User: The target is a STAS domain-containing protein from Desulfobotulus: MVTGIHMTPIEKGRFLLEPDTALDPSDPDRLITEILGELQKKNTRVIFYDLSRTPVIDTIYYEWLCLLAKSCSAAAITMTVIRMPPTAACSLASHMKSSPPFACALDTQSPPLNV

The starting binder is a nanobody, numbered sequentially along its chain: DVQLVESGGGLVQAGGSLRVSCAASGRTSSILLMGWFRQAPGKEREFVAAINWGSGGTYYADSVKGRFTISRDSAKNTVYLQMNSLKPEDTAVYYCAAVPKDAPYVNSVQGYFSYWGQGTQVTVSS

None of the binders here has been made or tested, so all structures and binding effects are predictions.

What does Leu33→Pro do in the binder's CDR1?

Expert: It is predicted to be deleterious. Leu33 rests against target Pro86 and Thr87, and the mutant has no reliable pose. Proline shortens the side chain's reach and constrains the backbone, either of which could unsettle this contact.

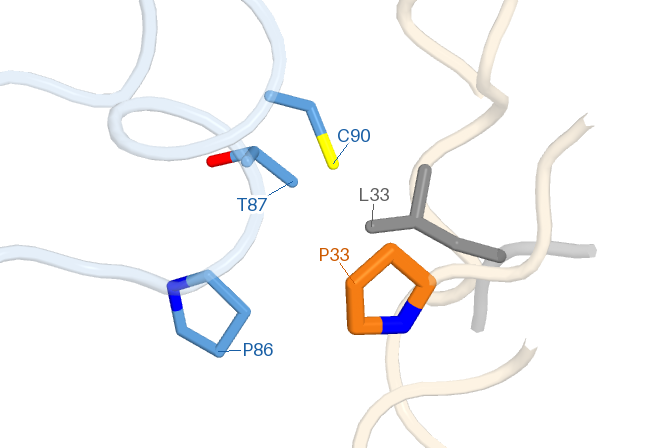
Leu33→Pro is shown with the old side chain in gray, the new one in orange, and target Pro86, Thr87 and Cys90 in blue. Throughout, dashed lines are the polar contacts of just the one model drawn; some don't hold up in repeat predictions, and the text doesn't count them.

User: What about Leu32→Ala, Asn52→Arg and Tyr112→Arg together?

Expert: Computed binding goes down. In the reference, still the starting design, Leu32 touches target Pro86 and Asn52 grazes Thr87. Tyr112, in CDR3, hydrogen-bonds to the target's Met84 backbone and covers Pro85, Pro86 and Ala89. Arginines may suit this largely nonpolar patch poorly, but the mutant cannot be placed with confidence.

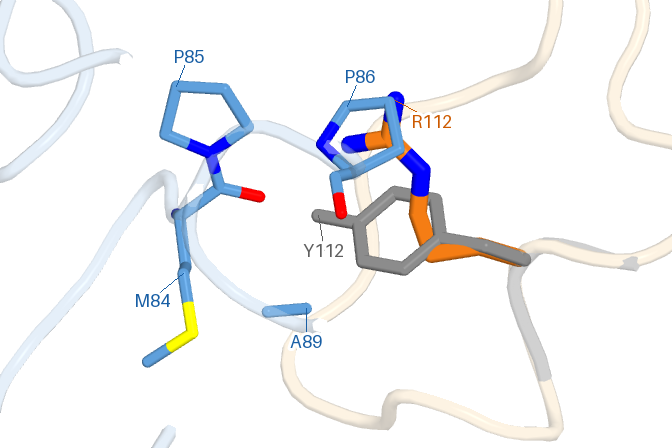
Tyr112→Arg is overlaid on the reference pose beside target Met84, Pro85, Pro86 and Ala89.

User: And Leu32→Val with Val109→Thr?

Expert: This mutant is predicted to bind worse, and its placement is uncertain. Valine shortens the side chain that meets target Pro86, while threonine puts a hydroxyl where CDR3's Val109 meets target Ala89. Either could weaken nonpolar packing.

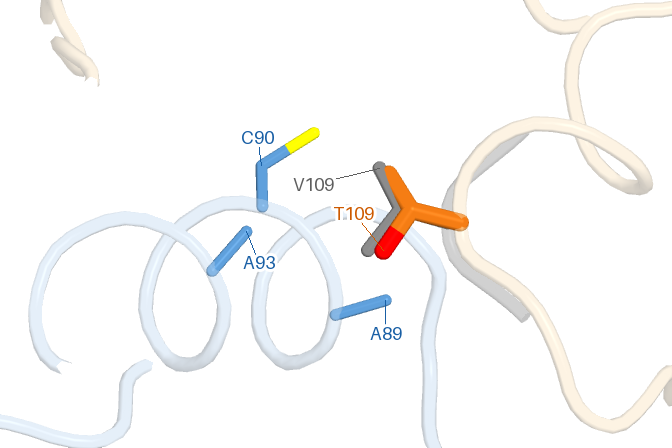
Val109→Thr is overlaid on the reference pose near target Ala89, Cys90 and Ala93.

User: How do Leu33→Gln and Tyr112→Asn fare?

Expert: Predicted affinity decreases, and no clear pose emerges. Both original side chains lie against target Pro86. Polar amides are probably poorer partners for its ring, though their separate effects are unknown.

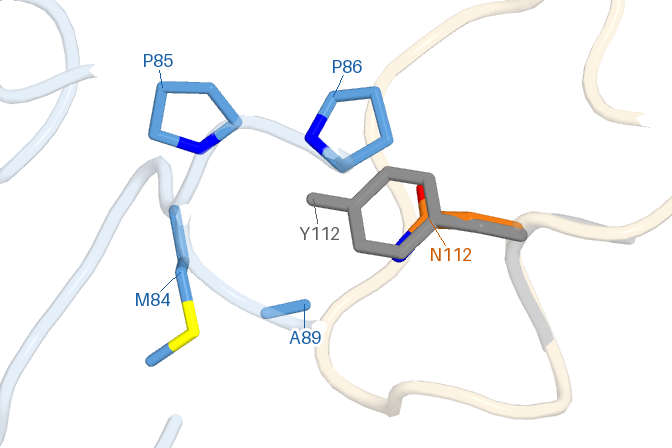
Tyr112→Asn is superimposed on the reference pose by target Met84, Pro85, Pro86 and Ala89.

User: What follows from Tyr59→Gly, Val109→Ile and Tyr112→Arg?

Expert: The predicted effect is negative. The binder loses the CDR2 ring lying on target Cys90 and Ser91 and the CDR3 ring over Pro85 and Pro86, while gaining bulk beside Ala89. Lost aromatic packing is a plausible cause, but there is no dependable pose to check.

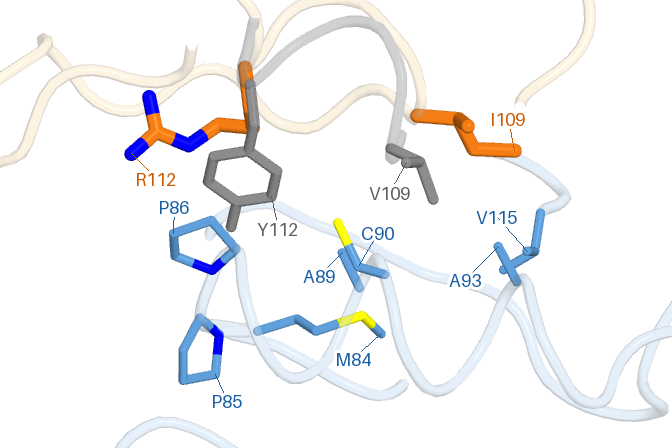
Tyr112→Arg and Val109→Ile are overlaid on the reference pose near target Met84, Pro86, Ala89 and Ala93.

User: What about Ala50→Ser and Tyr112→Phe?

Expert: The pair is predicted to be deleterious, leaving the pose unresolved. Phenylalanine keeps the ring but lacks the hydroxyl that can bond to the target's Met84 backbone. That may matter, although the change at CDR2's Ala50, which only brushes target Cys90, could also contribute.

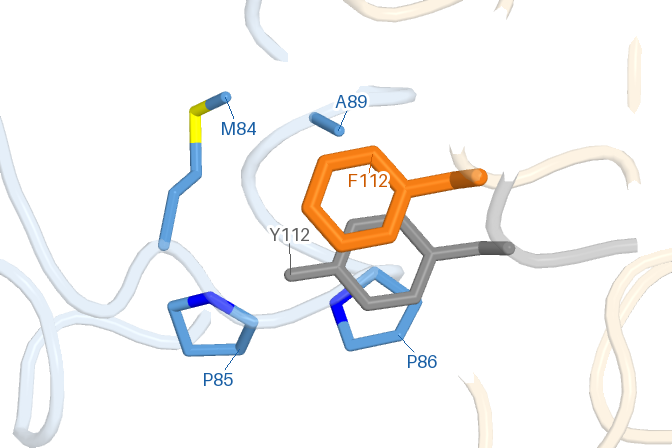
Tyr112→Phe appears with target Met84, Pro85, Pro86 and Ala89.

User: And Tyr59→Glu, Asn107→Ser and Tyr112→Glu?

Expert: Computed binding falls, with no trustworthy pose. Two packing rings become carboxylates, which are costly to bury. Serine also shortens the CDR3 side chain that reaches target Cys104, Ala105 and Leu113, so several contacts may suffer at once.

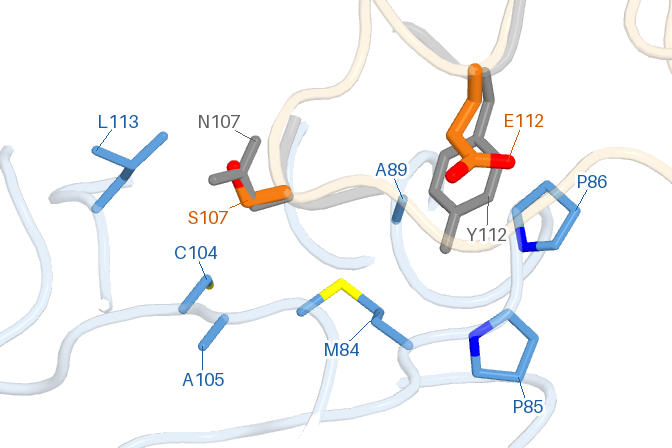
Tyr112→Glu and Asn107→Ser are laid onto the reference pose near target Met84, Pro86, Cys104 and Leu113.

User: What happens with Val106→Met, Val109→Trp and Phe113→Glu?

Expert: Predicted affinity drops. In the reference's CDR3, Val106 skims target Leu106, Val109 meets target Ala89, and Phe113 rests on target Cys90. The new contacts are uncertain, but tryptophan may crowd the target helix, and glutamate replaces a nonpolar ring with a charge.

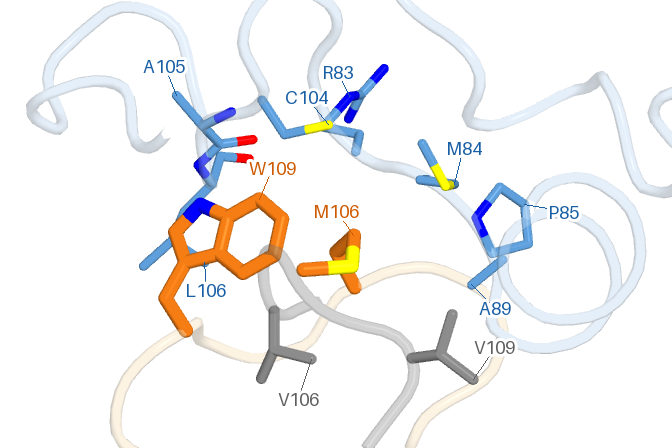
Val109→Trp and Val106→Met are overlaid on the reference pose near target Met84, Ala89 and Leu106.

User: How about Leu33→Val with Asn107→Ser?

Expert: The mutant is predicted to bind worse and lacks a convincing pose. Both changes keep the general chemistry but shorten the side chain. The binder may then fall short of target Pro86 and Thr87, of the patch around Cys104, or both.

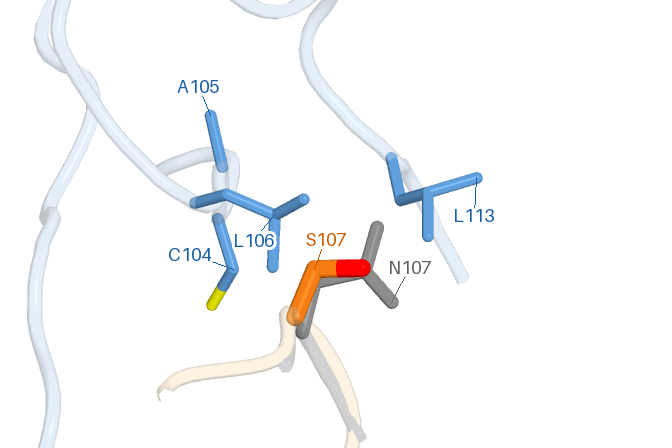
Asn107→Ser is shown beside target Cys104, Ala105, Leu106 and Leu113.

User: And Leu32→Pro with Tyr105→Thr?

Expert: Their predicted effect is negative. CDR3's Tyr105 lies along target Arg83, Met84 and Pro85, a stretch threonine probably cannot span. Proline may also distort CDR1 beside target Pro86. Without a settled pose, both explanations remain tentative.

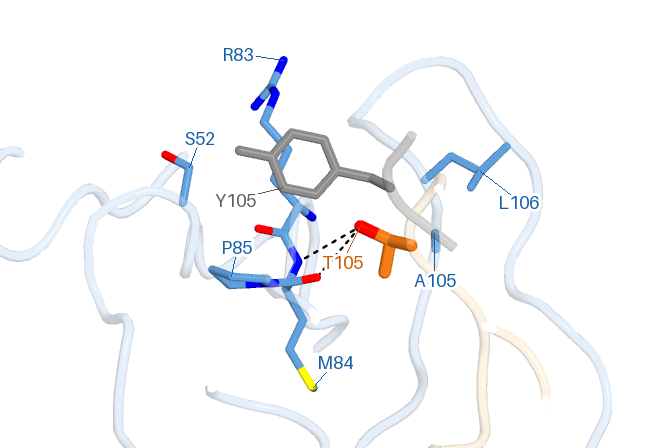
Tyr105→Thr appears with target residues including Arg83, Met84 and Pro85.

User: What does Val106→Gln do alone?

Expert: It is predicted to be beneficial, and this mutant becomes the reference. Glutamine, like valine, only grazes target Leu106. Elsewhere, binder Val109 gains contact with target Ala93, while binder Tyr60 loses its backbone hydrogen bond to target Ser94 and Tyr112 loses contact with target Pro85. These shifts do not clearly explain the gain.

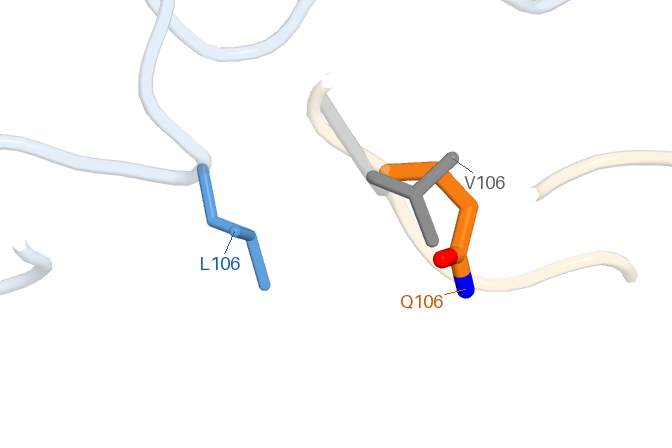
Val106→Gln is shown next to target Leu106.

User: What about Asn107→Gly, Val109→Asn and Tyr112→Arg?

Expert: Computed binding goes down sharply against the new reference, and the pose becomes unreliable. Glycine removes the side chain touching target Cys104, Ala105, Leu106 and Leu113. Asparagine brings polarity to target Ala89, Cys90 and Ala93, and arginine replaces the tyrosine bonded to target Met84. Any of these could contribute.

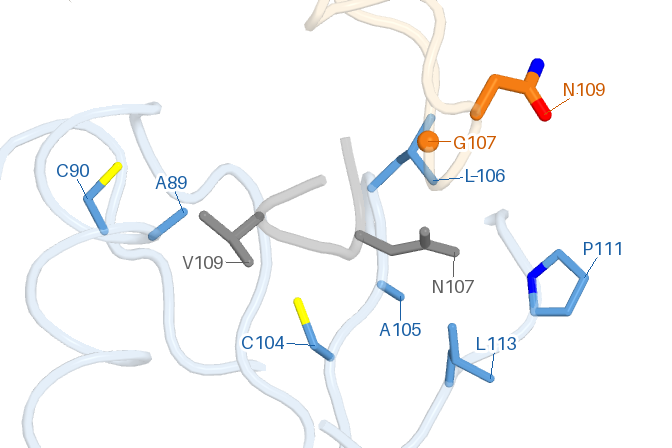
Asn107→Gly and Val109→Asn are laid onto the reference pose near target Ala89, Cys90, Cys104 and Leu113.

User: How do Leu33→Arg and Tyr112→Gly compare with the reference?

Expert: Predicted affinity decreases greatly. Of two binder side chains against target Pro86, one becomes charged and the other disappears. That probably strips away nonpolar packing, though the mutant's placement is too uncertain to tell.

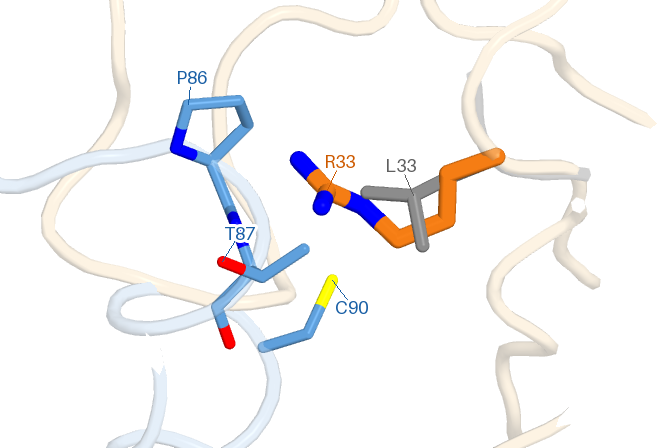
Leu33→Arg is superimposed on the reference pose by target Pro86, Thr87 and Cys90.

User: And Leu33→Ile with Asn107→Tyr?

Expert: This mutant is predicted to bind far better and becomes the reference, retaining Gln106. Ile33 keeps target Pro86 and Thr87 and adds Cys90. Tyr107 keeps target Cys104, Ala105, Leu106 and Leu113 and adds a hydrogen bond to the Pro111 backbone. Binder Tyr112 also regains target Pro85, while binder Val99 loses target Pro86. Isoleucine's shape and tyrosine's reach may both help, but neither can be credited alone.

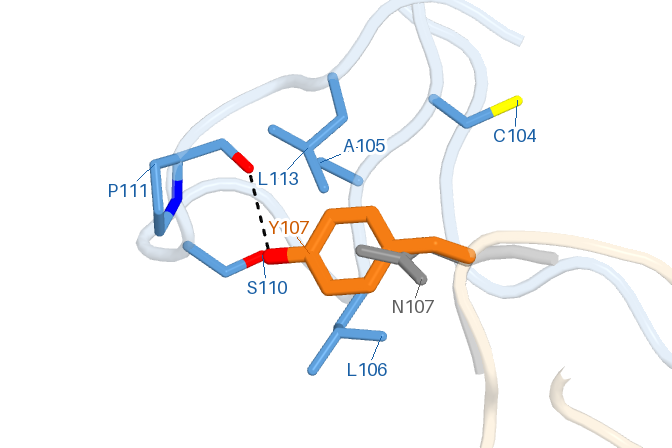
Asn107→Tyr appears among target Cys104, Ala105, Leu106, Ser110, Pro111 and Leu113.

User: What comes of Tyr59→Lys, Tyr105→Phe and Val109→Thr?

Expert: The predicted effect is strongly negative, with no well-defined pose. Lysine replaces the ring on target Cys90 and Ser91, and threonine adds polarity against the same helix, which may favor nonpolar partners. The hydroxyl lost from the ring beside target Arg83 and Met84 could matter too.

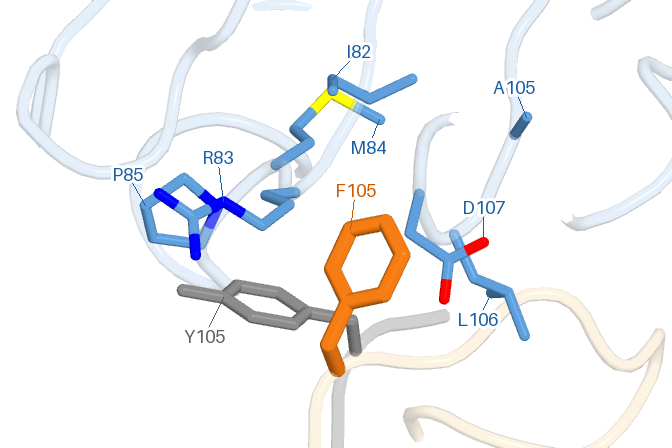
Tyr105→Phe is overlaid on the reference pose near target Arg83, Met84 and Pro85.

User: What about Asn52→Asp, Tyr59→Phe and Val109→Ala?

Expert: Computed binding goes up, and all three changes enter the reference. Phe59 keeps target Cys90 and Ser91 and adds Thr87. Ala109 still touches target Ala89 and Cys90 but gives up Ala93, while Asp52, like asparagine, only brushes target Thr87. A better fit along the helix is plausible, though the individual contributions are unknown.

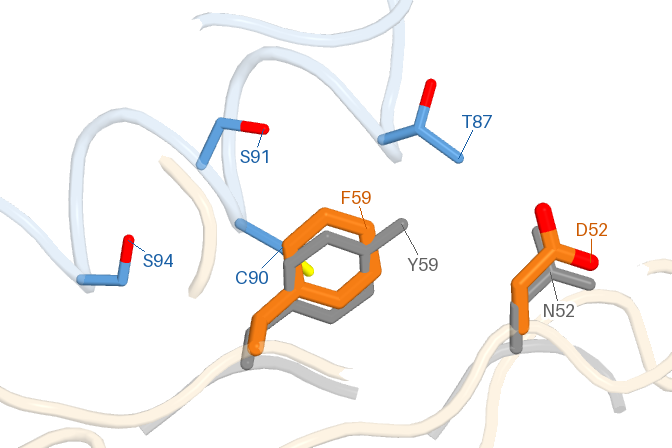
Tyr59→Phe and Asn52→Asp are shown with target Thr87, Cys90, Ser91 and Ser94.

User: Which design is best overall?

Expert: The current reference, which is predicted to bind far better than the start and has a confidently modelled interface. It carries Leu33→Ile, Asn52→Asp, Tyr59→Phe, Val106→Gln, Asn107→Tyr and Val109→Ala.

Its sequence is: DVQLVESGGGLVQAGGSLRVSCAASGRTSSILIMGWFRQAPGKEREFVAAIDWGSGGTFYADSVKGRFTISRDSAKNTVYLQMNSLKPEDTAVYYCAAVPKDAPYQYSAQGYFSYWGQGTQVTVSS

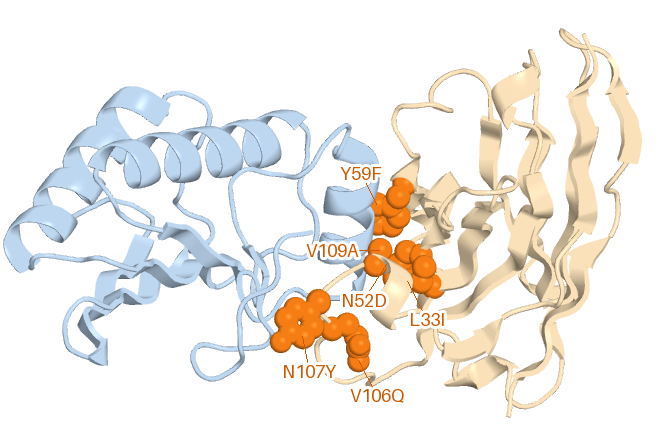
The final complex shows the target in pale blue and the binder in pale orange, with side chains that differ from the start as orange spheres.

User: What does this target want from a binder?

Expert: The predictions favor nonpolar coverage of the target helix beginning at Pro86. The binder supplies it with aliphatic Leu32 and Ile33, aromatic Phe47, Phe59 and Phe113, and a compact alanine or valine at 109.

They also favor tyrosines at binder positions 105, 107 and 112. The first lies on target Arg83 and Met84, and the other two combine packing with hydrogen bonds to the target backbone at Pro111 and Met84, respectively. In the final model's framework, Asp62 forms a salt bridge with target Lys97 and Lys65 bonds to the target's Ser94 backbone, though no mutant probes either. Glutamine is favored at binder position 106 without a clear structural reason.

The predictions argue against proline at binder position 33. They also disfavor charges at 33, 59, 112 or 113, smaller side chains at 32, 33, 105 or 107, polar or bulky ones at 109, and replacing Tyr112, although these lessons come from combined changes and are less certain for any one position.